# Mutating an antibody Fv against IscA

The target is the Fe-S cluster assembly iron-binding protein IscA from Actinomycetes.

Target sequence: MLVFTPTAIEVVRTITSAEGVPDGSGLRIAATTDGGQPGALEMSITPGPEEDDQVLAGEGTHVFLDPLAAVYLDDKILDAEVTDDGQVAFALGEQQQDQTPEAQA

Starting Fv, with heavy (HC) and light (LC) chains each numbered sequentially: VH: EVQLVQSGAEVKKPGSSVKVSCKASGGTFKEFLISWVRQAPGQGLEWMGVIDVFFSTTNYAQKFQGRVTITADESTSTAYMELSSLRSEDTAVYYCARVNPEAISSFAFDYWGQGTLVTVSS VL: NFMLTQPHSVSESPGKTVTISCTRSSGSITSRYVQWYQQRPGSAPTTVIYDNNKRPSGVPDRFSGSIDSSSNSASLTISGLKTEDEADYYCQSYDVSNSEIVFGGGTKLTVL

In silico complex, binder last:
């Protein structure tokens, strides 16, 4: 199952509860097969899930995973960092593999 | 400095259910992943499942799918494991363990509860 | 599905070195991290190695972990054996295809 660091949970809550973002909005993660590479991720803030998305919900925080993303992320950890200028960067980790960050928000 | 304290030993009849509690102190419970592991007398460790407390999502070992339910109550910082349709083979010590937040992708454990003996006998 | 196979028992004298093996039955041992747990009689397990070779705070440096890809195995090495090291030892890894945590069968270490 996909796991989140405490920092990643806090970042998701912050960006999905920003002013002007509808209630129930979440971080949507989609894996694309365009180009055929696992780990090509698209992240966006959406007002709700798509029909087949896996929905993760907890304490005002929502994450939506398209079916390809759910399979790809099943052995991953999602981490996040907020830089000094307020930019958000997401990073994926996995056991005994390259720890290079693959995703940005 | 995280501690996991489990409920006391139980004696159950075949066909009944048992619910074991695991109360956490220290740390931020809503951010925990809590796993359940059992050990039959004289036997090795057997994983049962895990809960992500924050999202209330669970993942169960295939052997226990349909018989095990893992839950958490954030207000009491307590995780629960319920095993139904008990058999004599379910006699074991049941442990809760926290997944190490610095090793989440490997599902390594860092703190273990003291264990709860469940005896299933007629 | 894969299994982790450990020797049933090992023994060695105080002050010596012992190595406990953990062999993966299918797929590569290097595809996922390996953990090691110590369980003294009547006690809950405690973690002695995580992520192949890292020691938790408070675990002595005479405990070390390693991976051997050619034999498809992990090893726990305990040097300078003490009588307090007499315990059962379990390796653990993660089976991604079945989304399951896998334990080895356990090894009883006797310090004679």
């Amino acid at each position: 199952m996909l796991v989140f660091t405490p920092t990643a949970i806090e970042v998701v809550r912050t960006i999905t509860s920003a002013e002007g973002v509808p209630d129930g909005s979440g971080l949507r993660i989609a894996a694309t097969t365009d180009g055929g590479q696992p780990g090509a991720l698209e992240m966006s803030i959406t007002p709700g899930p798509e029909e087949d998305d896996q929905v993760l919900a907890g304490e005002g925080t929502h994450v939506f995973l398209d079916p390809l993303a759910a399979v790809y992320l099943d052995d991953k950890i999602l981490d996040a960092e907020v830089t000094d200028d307020g930019q958000v960067a997401f990073a994926l980790g996995e056991q005994q593999q390259d720890q290079t960050p693959e995703a940005q928000a | 400095e995280v501690q996991l304290v489990q409920s006391g030993a139980e004696v159950k009849k075949p066909g009944s259910s048992v619910k074991v509690s695991c109360k956490a102190s220290g740390g931020t419970f809503k951010e925990f992943l809590i796993s359940w592991v059992r050990q039959a007398p004289g036997q090795g460790l057997e994983w049962m499942g895990v809960i992500d407390v924050f999202f209330s999502t669970t993942n169960y070992a295939q052997k226990f799918q349909g018989r095990v339910t893992i839950t958490a109550d954030e207000s009491t910082s307590t995780a629960y494991m319920e095993l139904s349709s008990l058999r004599s083979e379910d006699t074991a010590v049941y442990y809760c363990a926290r997944v190490n937040p610095e090793a989440i992708s490997s599902f390594a454990f860092d703190y273990w509860g003291q264990g709860t003996l469940v005896t299933v006998s007629s | 599905n894969f299994m982790l196979t450990q020797p049933h028992s090992v023994s060695e004298s105080p002050g010596k070195t012992v190595t406990i093996s953990c062999t993966r039955s299918s797929g590569s041992i290097t595809s996922r991290y390996v953990q090691w747990y110590q369980q003294r009689p009547g006690s809950a397990p405690t973690t002695v190695i995580y992520d192949n070779n890292k020691r938790p705070s408070g675990v002595p440096d005479r405990f070390s972990g390693s991976i051997d890809s050619s034999s498809n195995s992990a090893s726990l090495t305990i040097s300078g054996l003490k009588t307090e090291d007499e315990a059962d030892y379990y390796c653990q890894s993660y089976d991604v295809s079945n989304s399951e945590i896998v334990f080895g069968g356990g090894t009883k270490l006797t310090v004679l």

All structures and binding outcomes here are computational estimates, and none has been measured.

## Step 1: HC F55->M and LC R32->Y

The HC F55->M, LC R32->Y variant looks like a worse binder in the predictions than the starting design. HC F55 in CDR-H2 rests against a hydrophobic patch of target F4, L56 and A57. LC R32 in CDR-L1 forms a salt bridge with target D75 and a backbone hydrogen bond to target Q95.

The variant cannot be placed reliably, so its contacts are unknown. Losing either the aromatic ring or the positive charge could hurt. The start remains the running best.

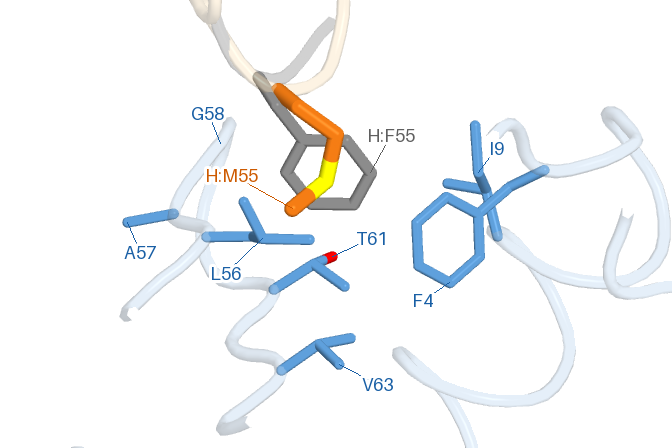
HC F55->M overlaid on the earlier pose near target F4, L56 and A57, with the old side chain gray, the new one orange and target residues blue. The close-ups each come from a single predicted structure, whose polar contacts are dashed; only those that persist from model to model count as bonds in the text.

## Step 2: LC I29->V

After LC I29->V, the binder is predicted to hold on about as tightly as the running best does. Neither side chain makes a consistent target contact from this CDR-L1 position, which probably explains why trimming one carbon matters so little. The mutation is not kept.

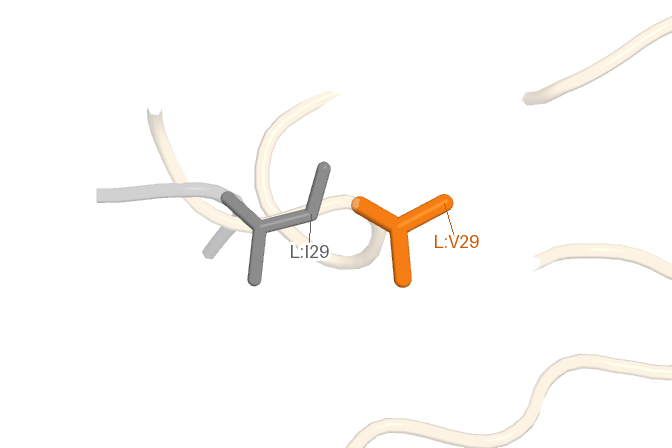
LC I29->V, with no target residue near enough to draw.

## Step 3: HC S105->H and LC R32->S

As for HC S105->H with LC R32->S, the binder ends up binding better in the model. In CDR-H3, HC S105 sits against target I77, whereas histidine only brushes target I77, E94 and Q95. Serine at LC 32 gives up arginine's contacts with target D75 and Q95 and just grazes target Q97.

These contacts don't explain the gain, and neither mutation can be credited alone. The salt bridge does appear dispensable in this combination. Both mutations enter the running best.

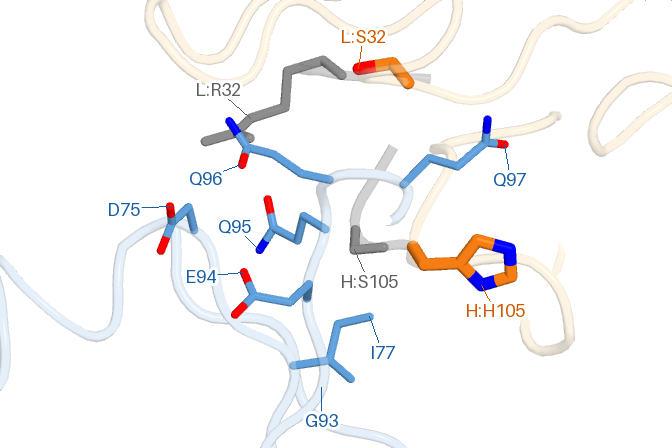
HC S105->H and LC R32->S beside target D75, I77 and G93 through Q97.

## Step 4: LC S32->R and LC Y33->N

The predicted binding outlook for LC S32->R with LC Y33->N is strongly negative. LC Y33 lies against target Q97, but asparagine finds no lasting partner. The restored arginine hydrogen bonds to the backbone of target E94 instead of recovering its salt bridge.

The binder also shifts, losing the backbone-to-backbone hydrogen bond between LC S31 and target Q97. The tyrosine ring may help hold this stretch against CDR-L1, though the arginine could share the blame. Both mutations are dropped.

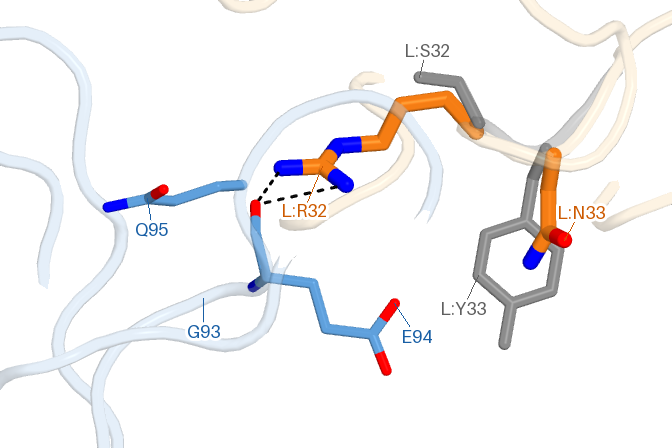
LC S32->R and LC Y33->N near target G93, E94 and Q95, with the old binder overlaid on the new pose.

## Step 5: LC N52->W and LC Y94->M

The LC N52->W, LC Y94->M variant is modelled as a far worse binder than the running best. LC N52 in CDR-L2 hydrogen bonds to target Q97, and LC Y94 in CDR-L3 lightly touches target Q95.

No dependable pose emerges for the variant. Both replacements are more hydrophobic and may suit these glutamines poorly, but their effects can't be separated. Neither is kept.

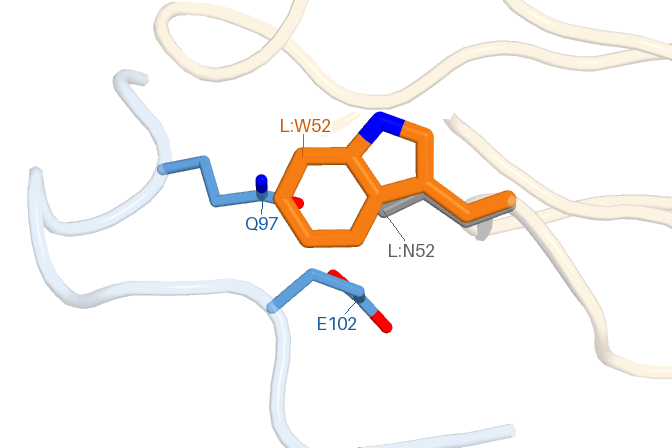
LC N52->W overlaid on the earlier pose beside target Q97 and E102.

## Step 6: HC F54->G

After HC F54->G, the binder is expected to hold on far more loosely than the running best does. This CDR-H2 ring nestles among target I9, G58, E59 and T61, and without it the binding mode becomes uncertain.

Glycine removes the whole side chain and makes the backbone more flexible, so it probably costs both packing and loop shape. HC F54 stays.

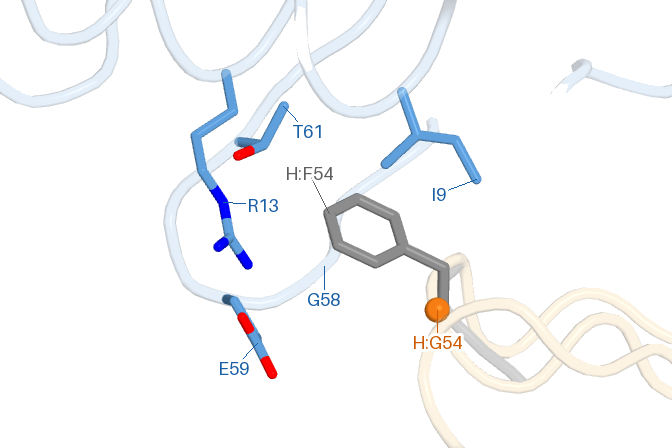
HC F54->G overlaid on the earlier pose among target I9, R13, G58, E59 and T61.

## Step 7: HC I104->L

As for HC I104->L, predicted binding ends up far better. Both isomers contact target V3, T5 and I77 from CDR-H3, so the likely difference is fit: leucine branches one carbon farther from the backbone.

New contacts elsewhere suggest that the binder seats more snugly. HC E31 reaches target I9, HC P101 meets target P6, and HC H105 forms a backbone-to-backbone hydrogen bond with target Q96. Leucine joins the running best.

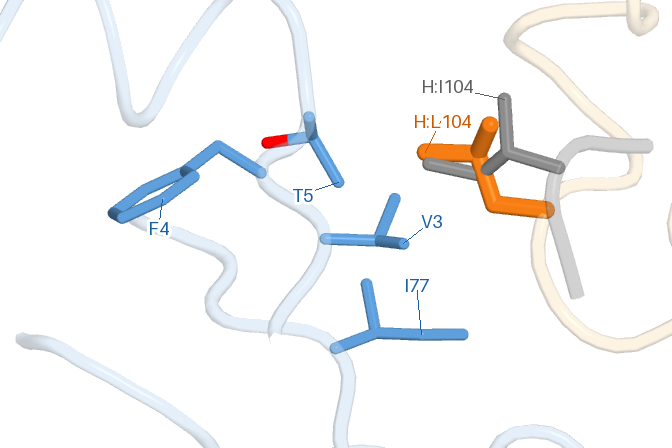
HC I104->L against target V3, F4, T5 and I77.

## Step 8: LC Y94->F

For LC Y94->F, the computed binding outlook is strongly negative. In the current running best, LC Y94 both leans on target Q95 and hydrogen bonds to it.

Phenylalanine lacks only the hydroxyl, yet the variant has no trustworthy pose. That points to an important role for the hydroxyl, plausibly through that bond, and fits the result with methionine in step 5. Tyrosine is retained.

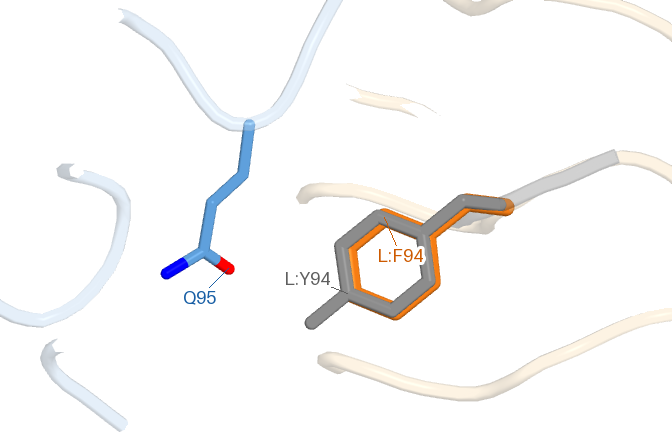
LC Y94->F overlaid on the earlier pose next to target Q95.

## Step 9: LC S99->Q

The LC S99->Q variant looks like a better binder than the running best in the model. Serine at this CDR-L3 position hardly reaches target D74. Glutamine hydrogen bonds to that side chain and to the backbone of target M1 and D74.

Its longer reach and polar amide seem to outweigh a lost backbone hydrogen bond from LC T30 to target Q97. The mutation is carried forward.

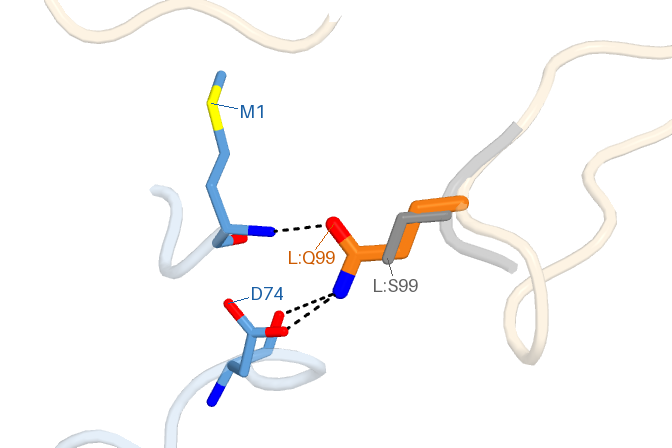
LC S99->Q beside target M1 and D74.

## Step 10: HC F55->L and LC Q99->V

After HC F55->L and LC Q99->V, the predicted grip is far looser than that of the running best. HC F55 covers target F4, L56, A57 and V63, while LC Q99 bonds to target M1 and D74.

The variant's placement is unresolved, but leucine offers less surface than the ring, and valine's side chain cannot hydrogen bond. Either could be responsible, and both are discarded.

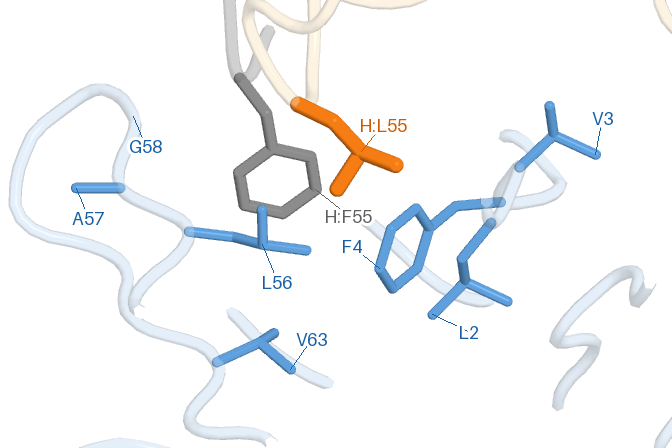
HC F55->L overlaid on the earlier pose near target F4, L56, A57 and V63.

## Step 11: LC Q99->R

As for LC Q99->R, the binder is predicted to bind about as well as before. Arginine trades glutamine's hydrogen bonds with target M1 and D74 for a salt bridge to that same aspartate. The exchange appears even, suggesting that either long polar side chain serves here. The running best keeps glutamine.

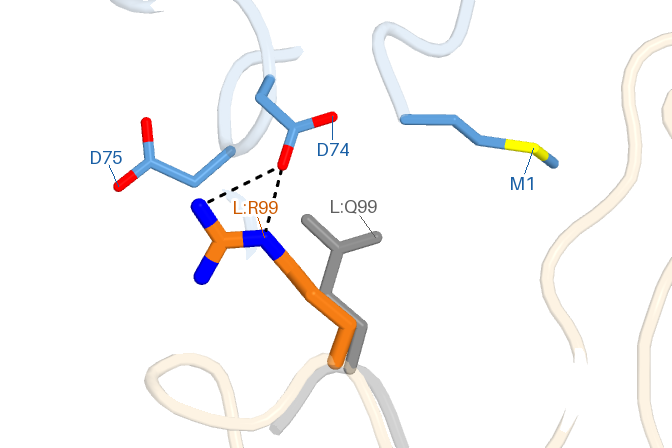
LC Q99->R near target M1, D74 and D75.

## Step 12: HC L104->D and LC S32->L

The modelled binding outlook for HC L104->D with LC S32->L is strongly negative. The pose moves, and HC 104 loses target V3 and I77. The aspartate instead lies against target T5 and P6, hydrogen bonds to target T7 and sits near the like charge of target D79. Leucine at LC 32 loses serine's faint contact with target Q97.

HC E31 gains a salt bridge to target R13 but leaves target P6 and I9. Putting a charge on a largely hydrophobic patch is the likelier problem, although this pair doesn't isolate it. Neither mutation is kept.

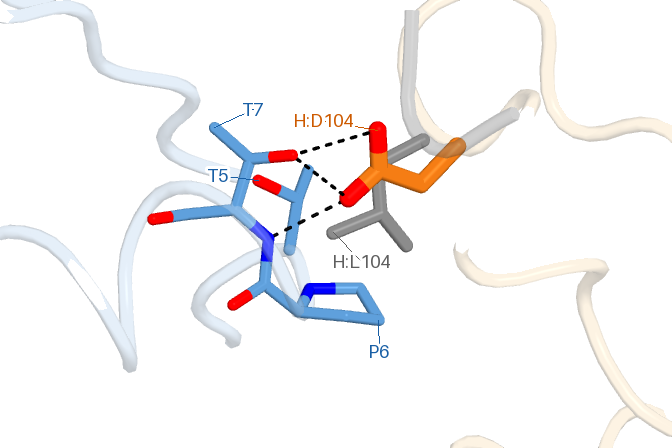
HC L104->D near target T5, P6 and T7, with the old binder overlaid on the new pose.

## Step 13: HC E31->Y and LC S32->N

The HC E31->Y, LC S32->N variant is predicted to bind neither better nor worse than the running best. In CDR-H1, tyrosine keeps glutamate's packing against target P6, I9 and E10 and replaces a like-charge pairing with target E10 by a hydrogen bond. Asparagine at LC 32 skims target Q95 through Q97, remaining peripheral as serine is.

HC K30 gains a salt bridge to target E10, while HC P101 loses target P6. The changes may cancel, and the running best stands.

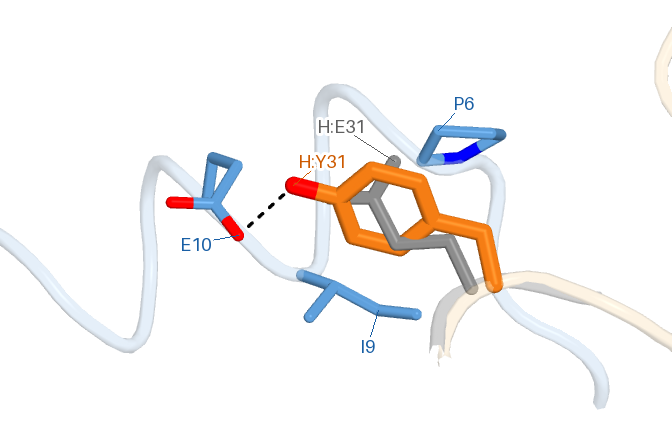
HC E31->Y against target P6, I9 and E10.

## Step 14: HC T57->V

After HC T57->V, the binder is expected to hold on about as tightly as the running best does. Threonine in CDR-H2 makes glancing contact with target M1 and L56, while the similarly sized valine settles against target M1. That extra hydrophobic contact apparently adds little, and threonine stays.

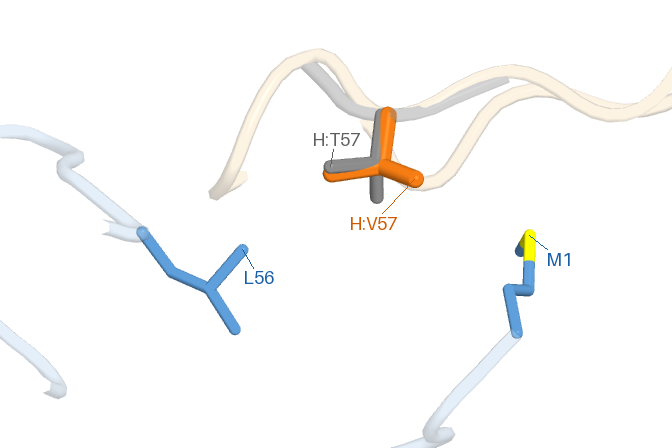
HC T57->V beside target M1 and L56.

## Step 15: HC E31->F

As for HC E31->F, computed binding ends up about where it was. Phenylalanine contacts the same target P6, I9 and E10 without glutamate's negative charge. As in step 13, LC V96 picks up target D75 and HC P101 loses target P6. An aromatic ring seems tolerated here without a net benefit, so the mutation is not adopted.

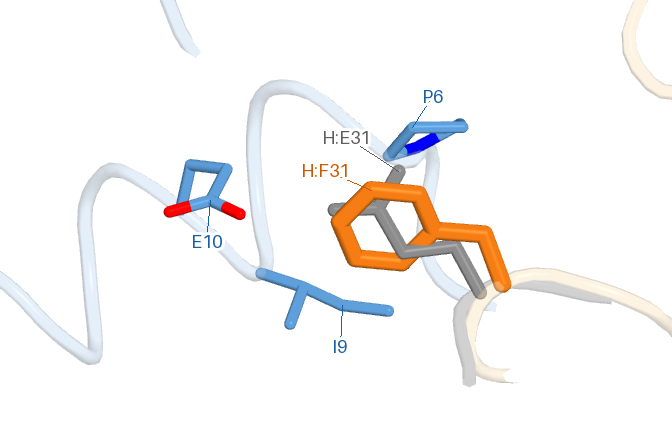
HC E31->F against target P6, I9 and E10.

## The overall best

The best design is the one from step 9, carrying HC I104->L, HC S105->H, LC R32->S and LC S99->Q. It is predicted to bind far better than the start, with a confidently modelled interface.

Final sequence: VH: EVQLVQSGAEVKKPGSSVKVSCKASGGTFKEFLISWVRQAPGQGLEWMGVIDVFFSTTNYAQKFQGRVTITADESTSTAYMELSSLRSEDTAVYYCARVNPEALHSFAFDYWGQGTLVTVSS VL: NFMLTQPHSVSESPGKTVTISCTRSSGSITSSYVQWYQQRPGSAPTTVIYDNNKRPSGVPDRFSGSIDSSSNSASLTISGLKTEDEADYYCQSYDVSNQEIVFGGGTKLTVL

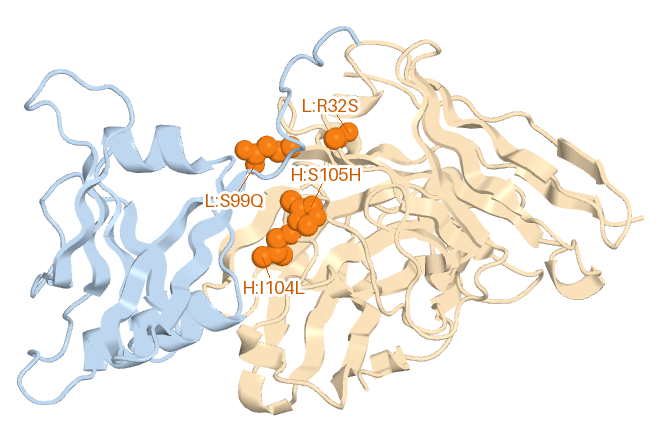
The final complex, with the target pale blue, the binder pale orange and side chains that differ from the start as orange spheres.

## What this target wants

The predictions favor hydrophobic packing from the heavy chain. HC 104 does best as leucine against target V3, T5 and I77, and HC F54 should keep its ring by target I9 and G58. HC F55, over target F4 and L56, also looks worth preserving, though it is only changed alongside other mutations.

On the light chain, they favor polar partners. LC 99 suits glutamine or arginine, both long enough to engage target D74. LC 94 prefers tyrosine, although its bond to target Q95 is not among the final model's main contacts. Paired mutations also support keeping LC Y33 and LC N52 near target Q97, and combining HC H105 with LC S32.

The predictions argue against stripping the HC F54 ring or the LC Y94 hydroxyl and, less directly, against a negative charge at HC 104. LC 29, HC 31 and HC 57 tolerate the replacements tried but offer no predicted gain in binding.